Side chains at the interface of a minibinder and a CarD regulator

The starting design is a 63-residue minibinder that lays its first strand alongside a strand of its target, a bacterial transcriptional regulator of the CarD family.

Target sequence: MVFECGHKVVHKTHGVGEIQGTEILELGGHQQDYYILKIISTGLKVRFPKQSSQQIVRSLVSELEINKIFEIISSPAKSYSMVWNRRKKEFNEKINSGSIFEIAEVYRDLKNKTDGKELSFGEKEMMEKAKARLVSEIAAARSVSDDEISGLIDETKVS

Starting design: QDFFSDDYPLYLIEQDPNDNGLKRFYAVARRKSDGKTYVFYIVQRDGKLVEEDPKIYEIDLEQ

Folding the sequences together gives this model.
Amino acid sequence: MVFECGHKVVHKTHGVGEIQGTEILELGGHQQDYYILKIISTGLKVRFPKQSSQQIVRSLVSELEINKIFEIISSPAKSYSMVWNRRKKEFNEKINSGSIFEIAEVYRDLKNKTDGKELSFGEKEMMEKAKARLVSEIAAARSVSDDEISGLIDETKVS
Amino acid sequence: QDFFSDDYPLYLIEQDPNDNGLKRFYAVARRKSDGKTYVFYIVQRDGKLVEEDPKIYEIDLEQ
Repeated sequence: MVFECGHKVVHKTHGVGEIQGTEILELGGHQQDYYILKIISTGLKVRFPKQSSQQIVRSLVSELEINKIFEIISSPAKSYSMVWNRRKKEFNEKINSGSIFEIAEVYRDLKNKTDGKELSFGEKEMMEKAKARLVSEIAAARSVSDDEISGLIDETKVS
Repeated sequence: QDFFSDDYPLYLIEQDPNDNGLKRFYAVARRKSDGKTYVFYIVQRDGKLVEEDPKIYEIDLEQ
């Protein structure tokens, strides 16, 4: 697929970025055309081959996908019986999976935890990491502020 | 060598130039021989991306 300058896409692990242009580069004896992507939250410039675009980026979420995100975060948390180190690994894998729905599940499972215990520092940190990804992607898709989406997410309750 | 397979995702994170003013990147690549992800520094020289002097490379992934 061809992206134009100004087109917003979501990098699998870096989040929302804006296409800045292209550049032909040679790496390992192979000449390829690369997109230049500026990550909105960090300002980092990330290059990826045009040929690998589907593996590295995805489109902004649609309104239907946003509805699904809110359905996920308002659903009951899943129970986990494993120790934090194993849970943390699983949660990090879901956050880095490239699936916004798996990121929403991490947020849900930490936010809606029903075991009566307060979140540890590590659990709070993981929840905020998942929240930041949800906020940035939804805000970009709707062209609204991060604060607006953050408030909507904070006020979403188990239904 | 293994990092330049067509079979892995490869993307580059732009960095500040090196001491010689060459454009530098933090490369993320999947090594074909073990399927694991590695990071290392490369520089652009004459339109080509080459590994920075081997004295500076990333050893940050466990086996």

Binder L12 and E14 form backbone hydrogen bonds with target R47 and K45, respectively, while binder F4, L10 and L49 gather around target L27. All structures and outcomes here are computed, not measured, so real binding may differ. Each mutant is made from and compared with the working design, the best so far.

Binder P9, in the first strand, only grazes target Q55 and I56. Can I order P9→I without worrying about losing predicted binding?

Result: Yes, binding is expected to improve greatly, and this becomes the working design. I9 rests against both residues, and binder K23 gains a salt bridge to target E23. Isoleucine probably fills the space better and suits a strand better than proline.

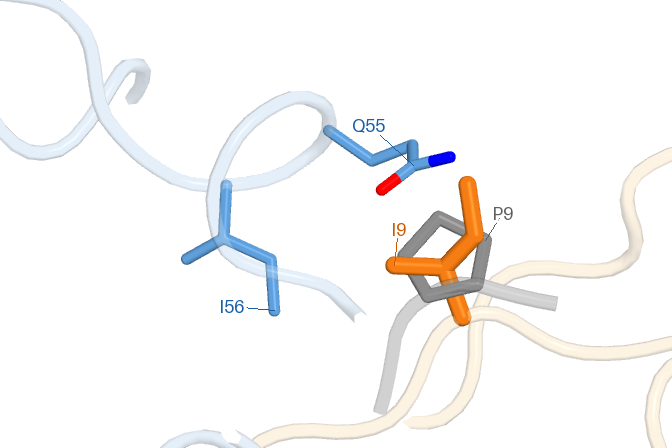
P9→I beside target Q55 and I56, with the old side chain gray, the new one orange and target residues blue. These views use one predicted model apiece and draw its polar contacts as dashes; the discussion ignores those that don't recur across predictions.

Binder L12 pairs its backbone with target R47. Does L12→N compromise predicted binding?

Result: Yes, severely. No reliable bound arrangement emerges. Asparagine is polar and a poor strand former, so it may undermine the pairing.

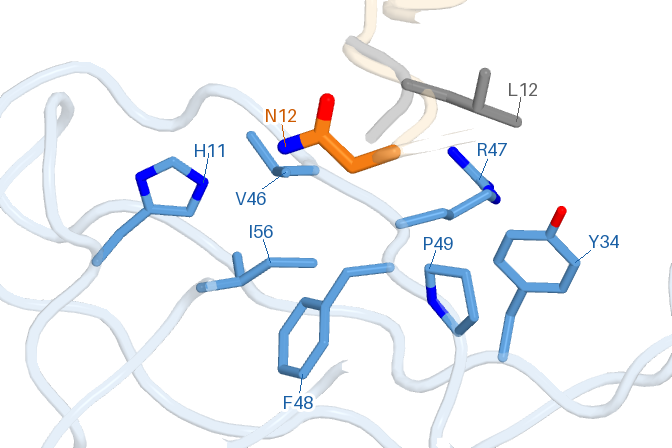
L12→N near target Y34, V46 and R47.

Binder F25, in the second strand, lies against target R47, and binder loop residue E62 against target N92. Is predicted binding preserved, improved or reduced following F25→Y with E62→Y?

Result: Preserved, and neither mutation is kept. Y25 still covers R47, suggesting that either ring serves. Y62 spreads across target N92, E93 and N96 without evident benefit.

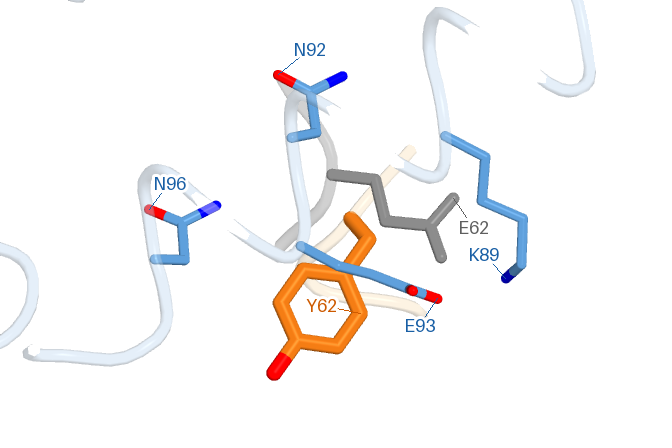
E62→Y near target N92, E93 and N96.

Binder loop residue F4 touches target L27 and G28, while binder L12 pairs with target R47. Can I order F4→Y with L12→F and expect to keep binding?

Result: No, binding is predicted to drop. F12 keeps the pairing and adds contacts with target L27, Y34 and R47, but Y4 leaves G28 and binder K23 loses its salt bridge. The added bulk may fit poorly, though neither mutation can be blamed alone.

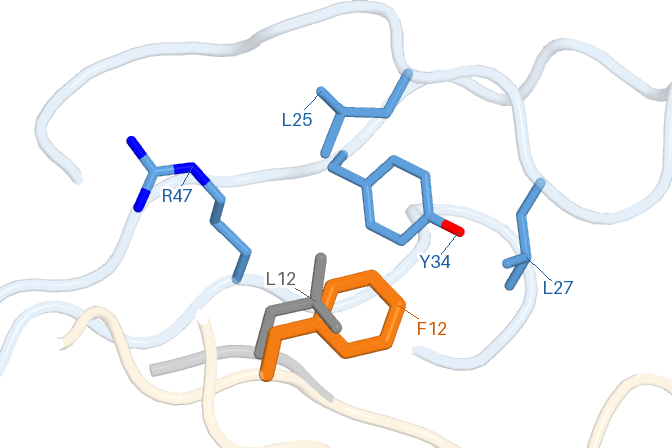
L12→F among target L27, Y34 and R47.

Binder E62 leans on N92 in a target helix. Does E62→N compromise predicted binding?

Result: No, it roughly matches the working design, which stays unchanged. N62 hydrogen-bonds to target N92 and N96, and binder D60 forms a salt bridge with target K89. These polar contacts may barely repay the cost of displacing water.

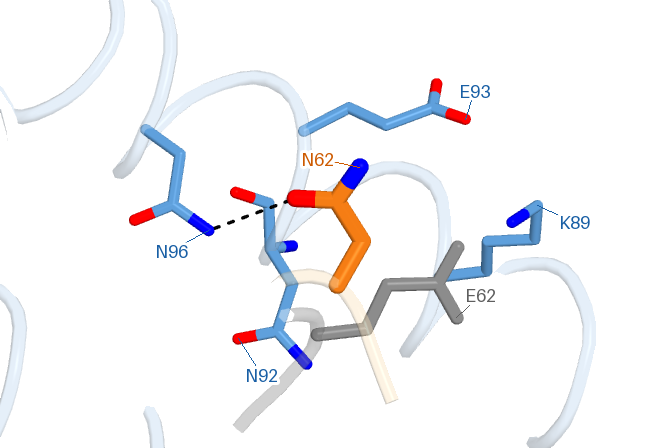
E62→N near target K89, N92 and N96.

Binder Y11, in the first strand, nestles among target H11, H14, V46 and F48, hydrogen-bonding to H14. Is predicted binding preserved, improved or reduced following Y11→T?

Result: Preserved, and the mutation is set aside. T11 makes only glancing contacts, while binder I9 reaches target P49 and S52, and the backbone of binder L10 bonds to target Y34. These gains may offset the lost ring.

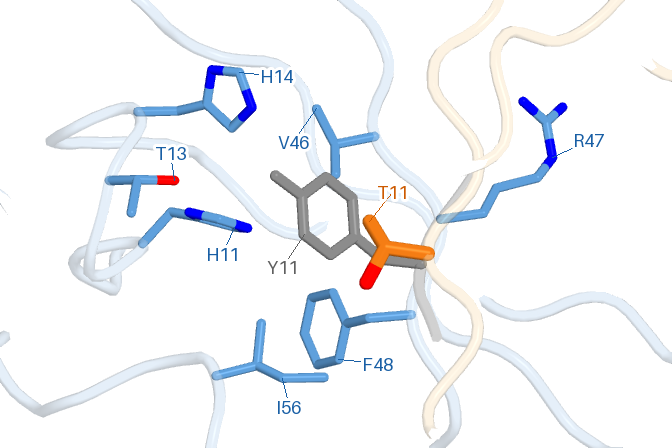
Y11→T among target H11, H14, V46 and F48.

The ring of binder F25 rests on target R47. Can I order F25→K without risking predicted binding?

Result: No, binding is expected to fall sharply. K25 finds no lasting partner, and binder Y11, E14 and K23 also lose contacts. A flexible positive side chain is probably a poor replacement for a flat ring beside arginine.

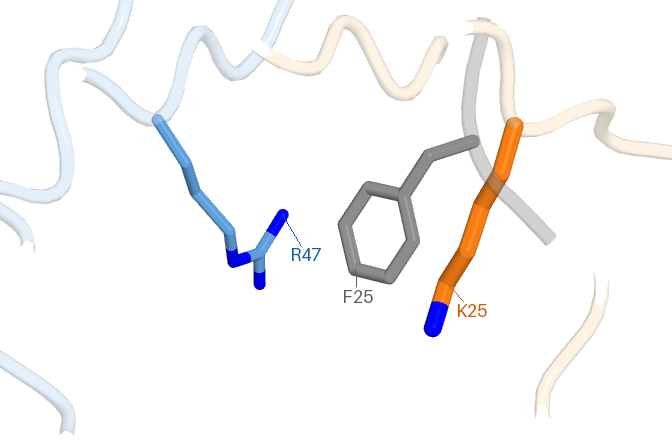
F25→K beside target R47.

Binder Y11 contacts target H11, H14, V46 and F48, while binder Q44, in the third strand, brushes target L25. Does Y11→E with Q44→I compromise predicted binding?

Result: No, it is an improvement, and both mutations join the working design. E11 hydrogen-bonds to target H11 and touches V46 and I56. I44 sits against target L25 and L27, and binder G47 gains a backbone bond to target E26. Polar pairing and hydrophobic burial could each help, but this mutant cannot separate them.

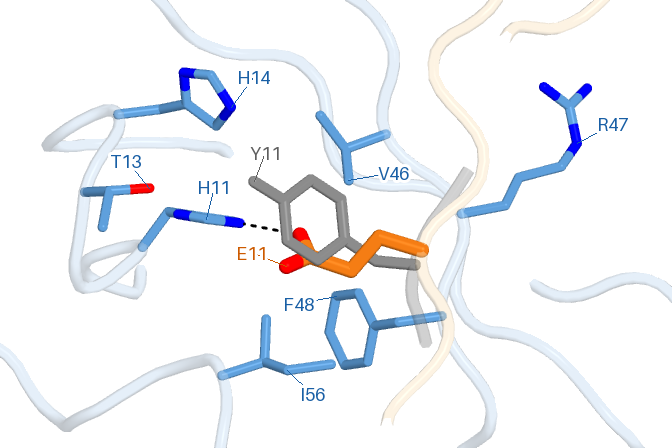
Y11→E among target H11, H14, V46 and I56.

Binder F25 still lies against target R47. Is predicted binding preserved, improved or reduced following F25→D?

Result: Greatly reduced. The binder can no longer be placed with confidence. Aspartate complements arginine's charge, but apparently cannot replace the ring's broad surface.

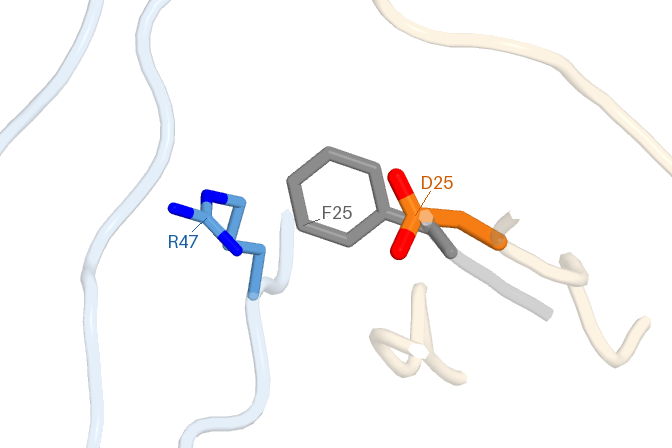
F25→D beside target R47.

Binder K23, in the second strand, forms a salt bridge with target E23 but sits near the like charge of target R47. Can I order K23→Y and expect binding to hold?

Result: No, predicted binding drops. Y23 hydrogen-bonds to target H14, and the binder shifts. That movement may matter more than the salt bridge, which disappeared harmlessly with Y11→T.

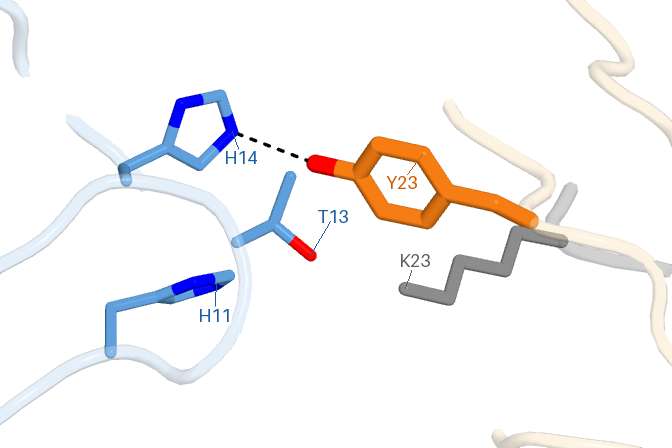
K23→Y near target H11, T13 and H14, with the old binder overlaid on the new pose.

Binder I44 sits against target L25 and L27. Does I44→T compromise predicted binding?

Result: No, it comes out about level, and I44 stays. T44 only skims L27, suggesting that close hydrophobic contact here is dispensable. Threonine's branched shape may still support the strand.

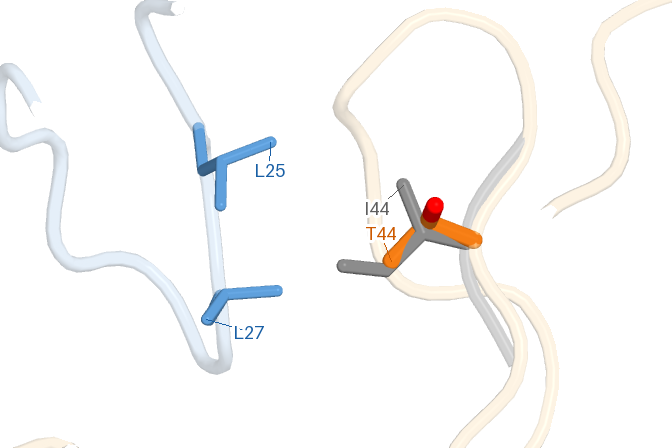
I44→T beside target L25 and L27.

Binder F25 offers target R47 an aromatic surface. Is predicted binding preserved, improved or reduced following F25→I?

Result: Greatly reduced. I25 has no stable contact with the target, and the binder docks differently. Of the replacements tried, only tyrosine is tolerated, so a flat ring seems to matter beyond hydrophobicity alone.

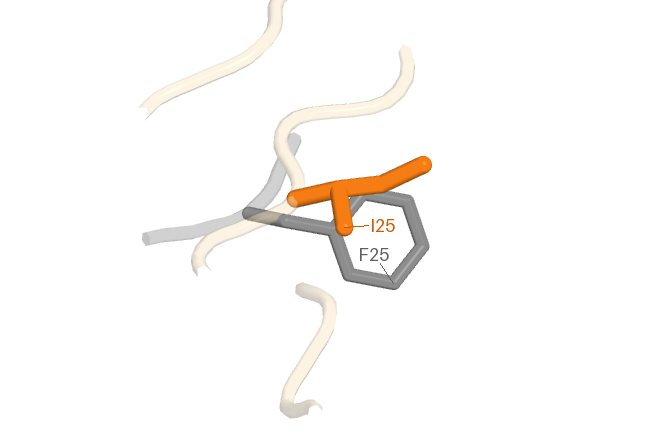
F25→I, with the old binder overlaid on the new pose.

Binder L49, in the fourth strand, pairs its backbone with target E26 and touches target L27. Can I order L49→V without losing predicted binding?

Result: Yes, binding is expected to hold steady, though L49 stays. V49 scarcely reaches either residue, but binder K48 now meets target E26, perhaps compensating.

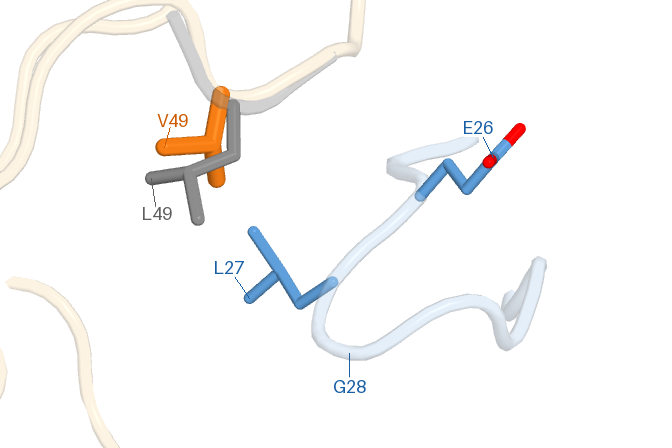
L49→V near target E26, L27 and G28.

Binder L10, in the first strand, leans on target Y34. Does L10→W compromise predicted binding?

Result: No, it matches the working design and is not kept. W10 hydrogen-bonds to Y34 and reaches target P49, while binder D2, F4 and L49 lose contacts. The gains and losses may cancel.

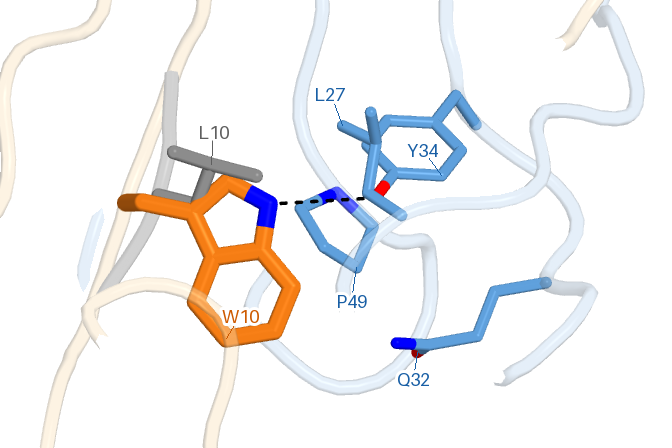
L10→W near target Y34 and P49.

Binder G47, in a loop, shares a backbone hydrogen bond with target E26. Is predicted binding preserved, improved or reduced following G47→R?

Result: Greatly reduced, with no dependable placement of the binder. Glycine may permit a turn or close approach that arginine cannot.

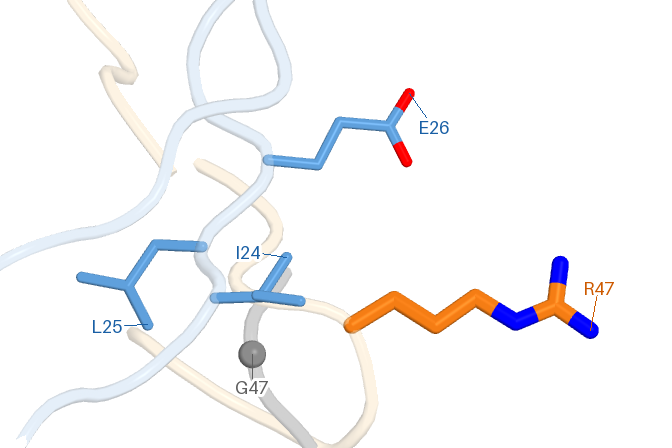
G47→R near target I24, L25 and E26, with the mutant overlaid on the earlier pose.

Binder loop residue S5 grazes target H30, while binder I44 contacts target L25 and L27. Can I order S5→L with I44→G and expect to keep binding?

Result: No, predicted binding falls steeply. L5 settles against H30, but G44 loses hold of the target. Glycine may loosen the third strand, although the two mutations' effects cannot be separated.

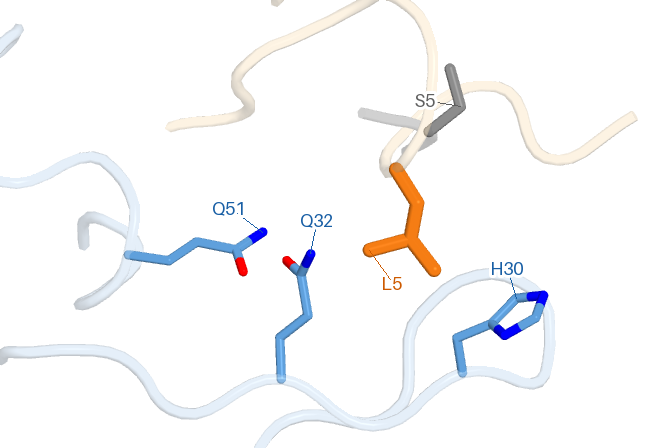
S5→L near target H30, Q32 and Q51.

In the current working design, binder E62 only brushes target N92. Does E62→N compromise predicted binding here?

Result: No, it is an improvement and is carried forward. N62 bonds through its backbone to target N92, lies against N92 and E93, and hydrogen-bonds to target N96. The backbone of binder L61 also bonds to N96. That bond was not gained when this mutation was neutral earlier, which may explain the difference.

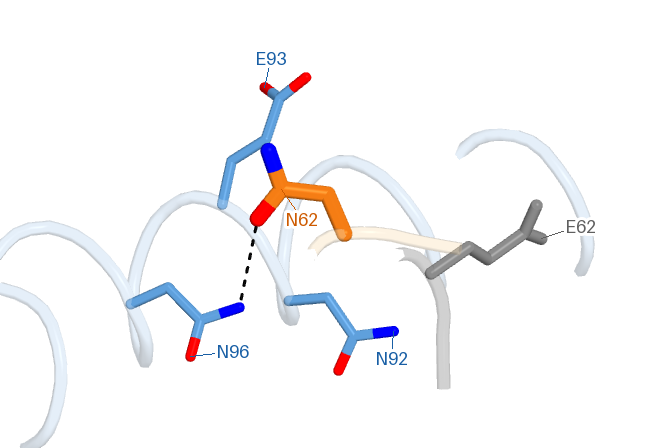
E62→N beside target N92, E93 and N96.

Binder N62 engages target N92, E93 and N96. Is predicted binding preserved, improved or reduced following N62→L?

Result: Reduced. L62 touches target K89 instead, and binder L61 loses its bond to N96. Leucine is similar in size, so the missing amide is the likely cause.

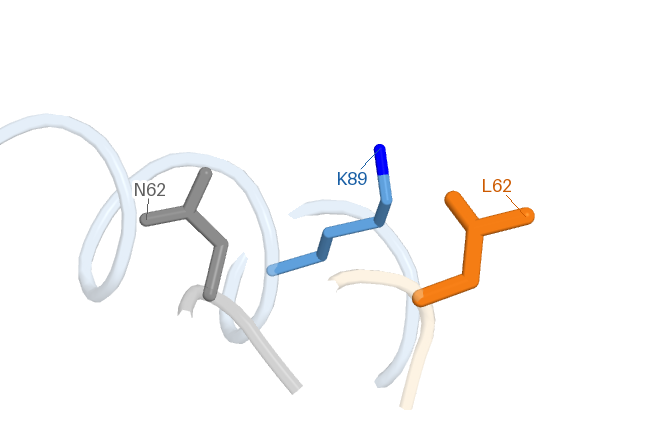
N62→L near target K89, with the old binder overlaid on the new pose.

The best design carries P9→I, Y11→E, Q44→I and E62→N, and its predicted binding is far better than the starting design's.

Final design: QDFFSDDYILELIEQDPNDNGLKRFYAVARRKSDGKTYVFYIVIRDGKLVEEDPKIYEIDLNQ

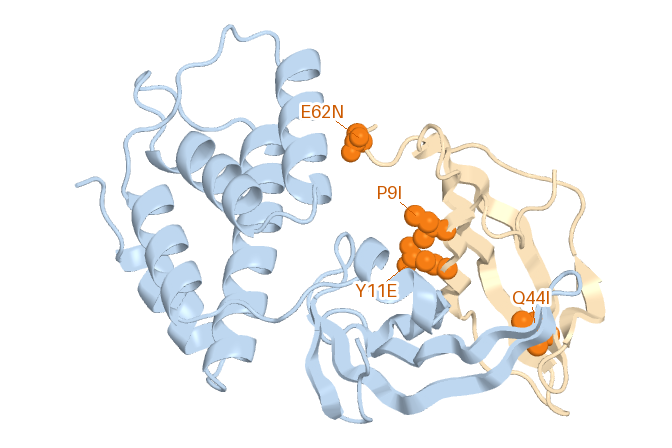
The final complex, with the target pale blue, the binder pale orange and side chains that differ from the start as orange spheres.

The predictions favor a binder that pairs its backbone with target K45, R47 and E26. On the binder, they favor isoleucine at 9 against target Q55 and I56, leucine at 12, an aromatic ring at 25 against target R47, and glycine at 47. Binder E11 and I44 help as a pair, and with them present, asparagine at 62 is favored against target N92 and N96.

Binder positions 10, 11, 44 and 49 each tolerate a substitution, and extra contacts alone do not ensure better predicted binding. The predictions argue against removing the ring at 25, and against N12, Y23, R47 or L62 in the binder. They also disfavor combining F4→Y with L12→F, or S5→L with I44→G.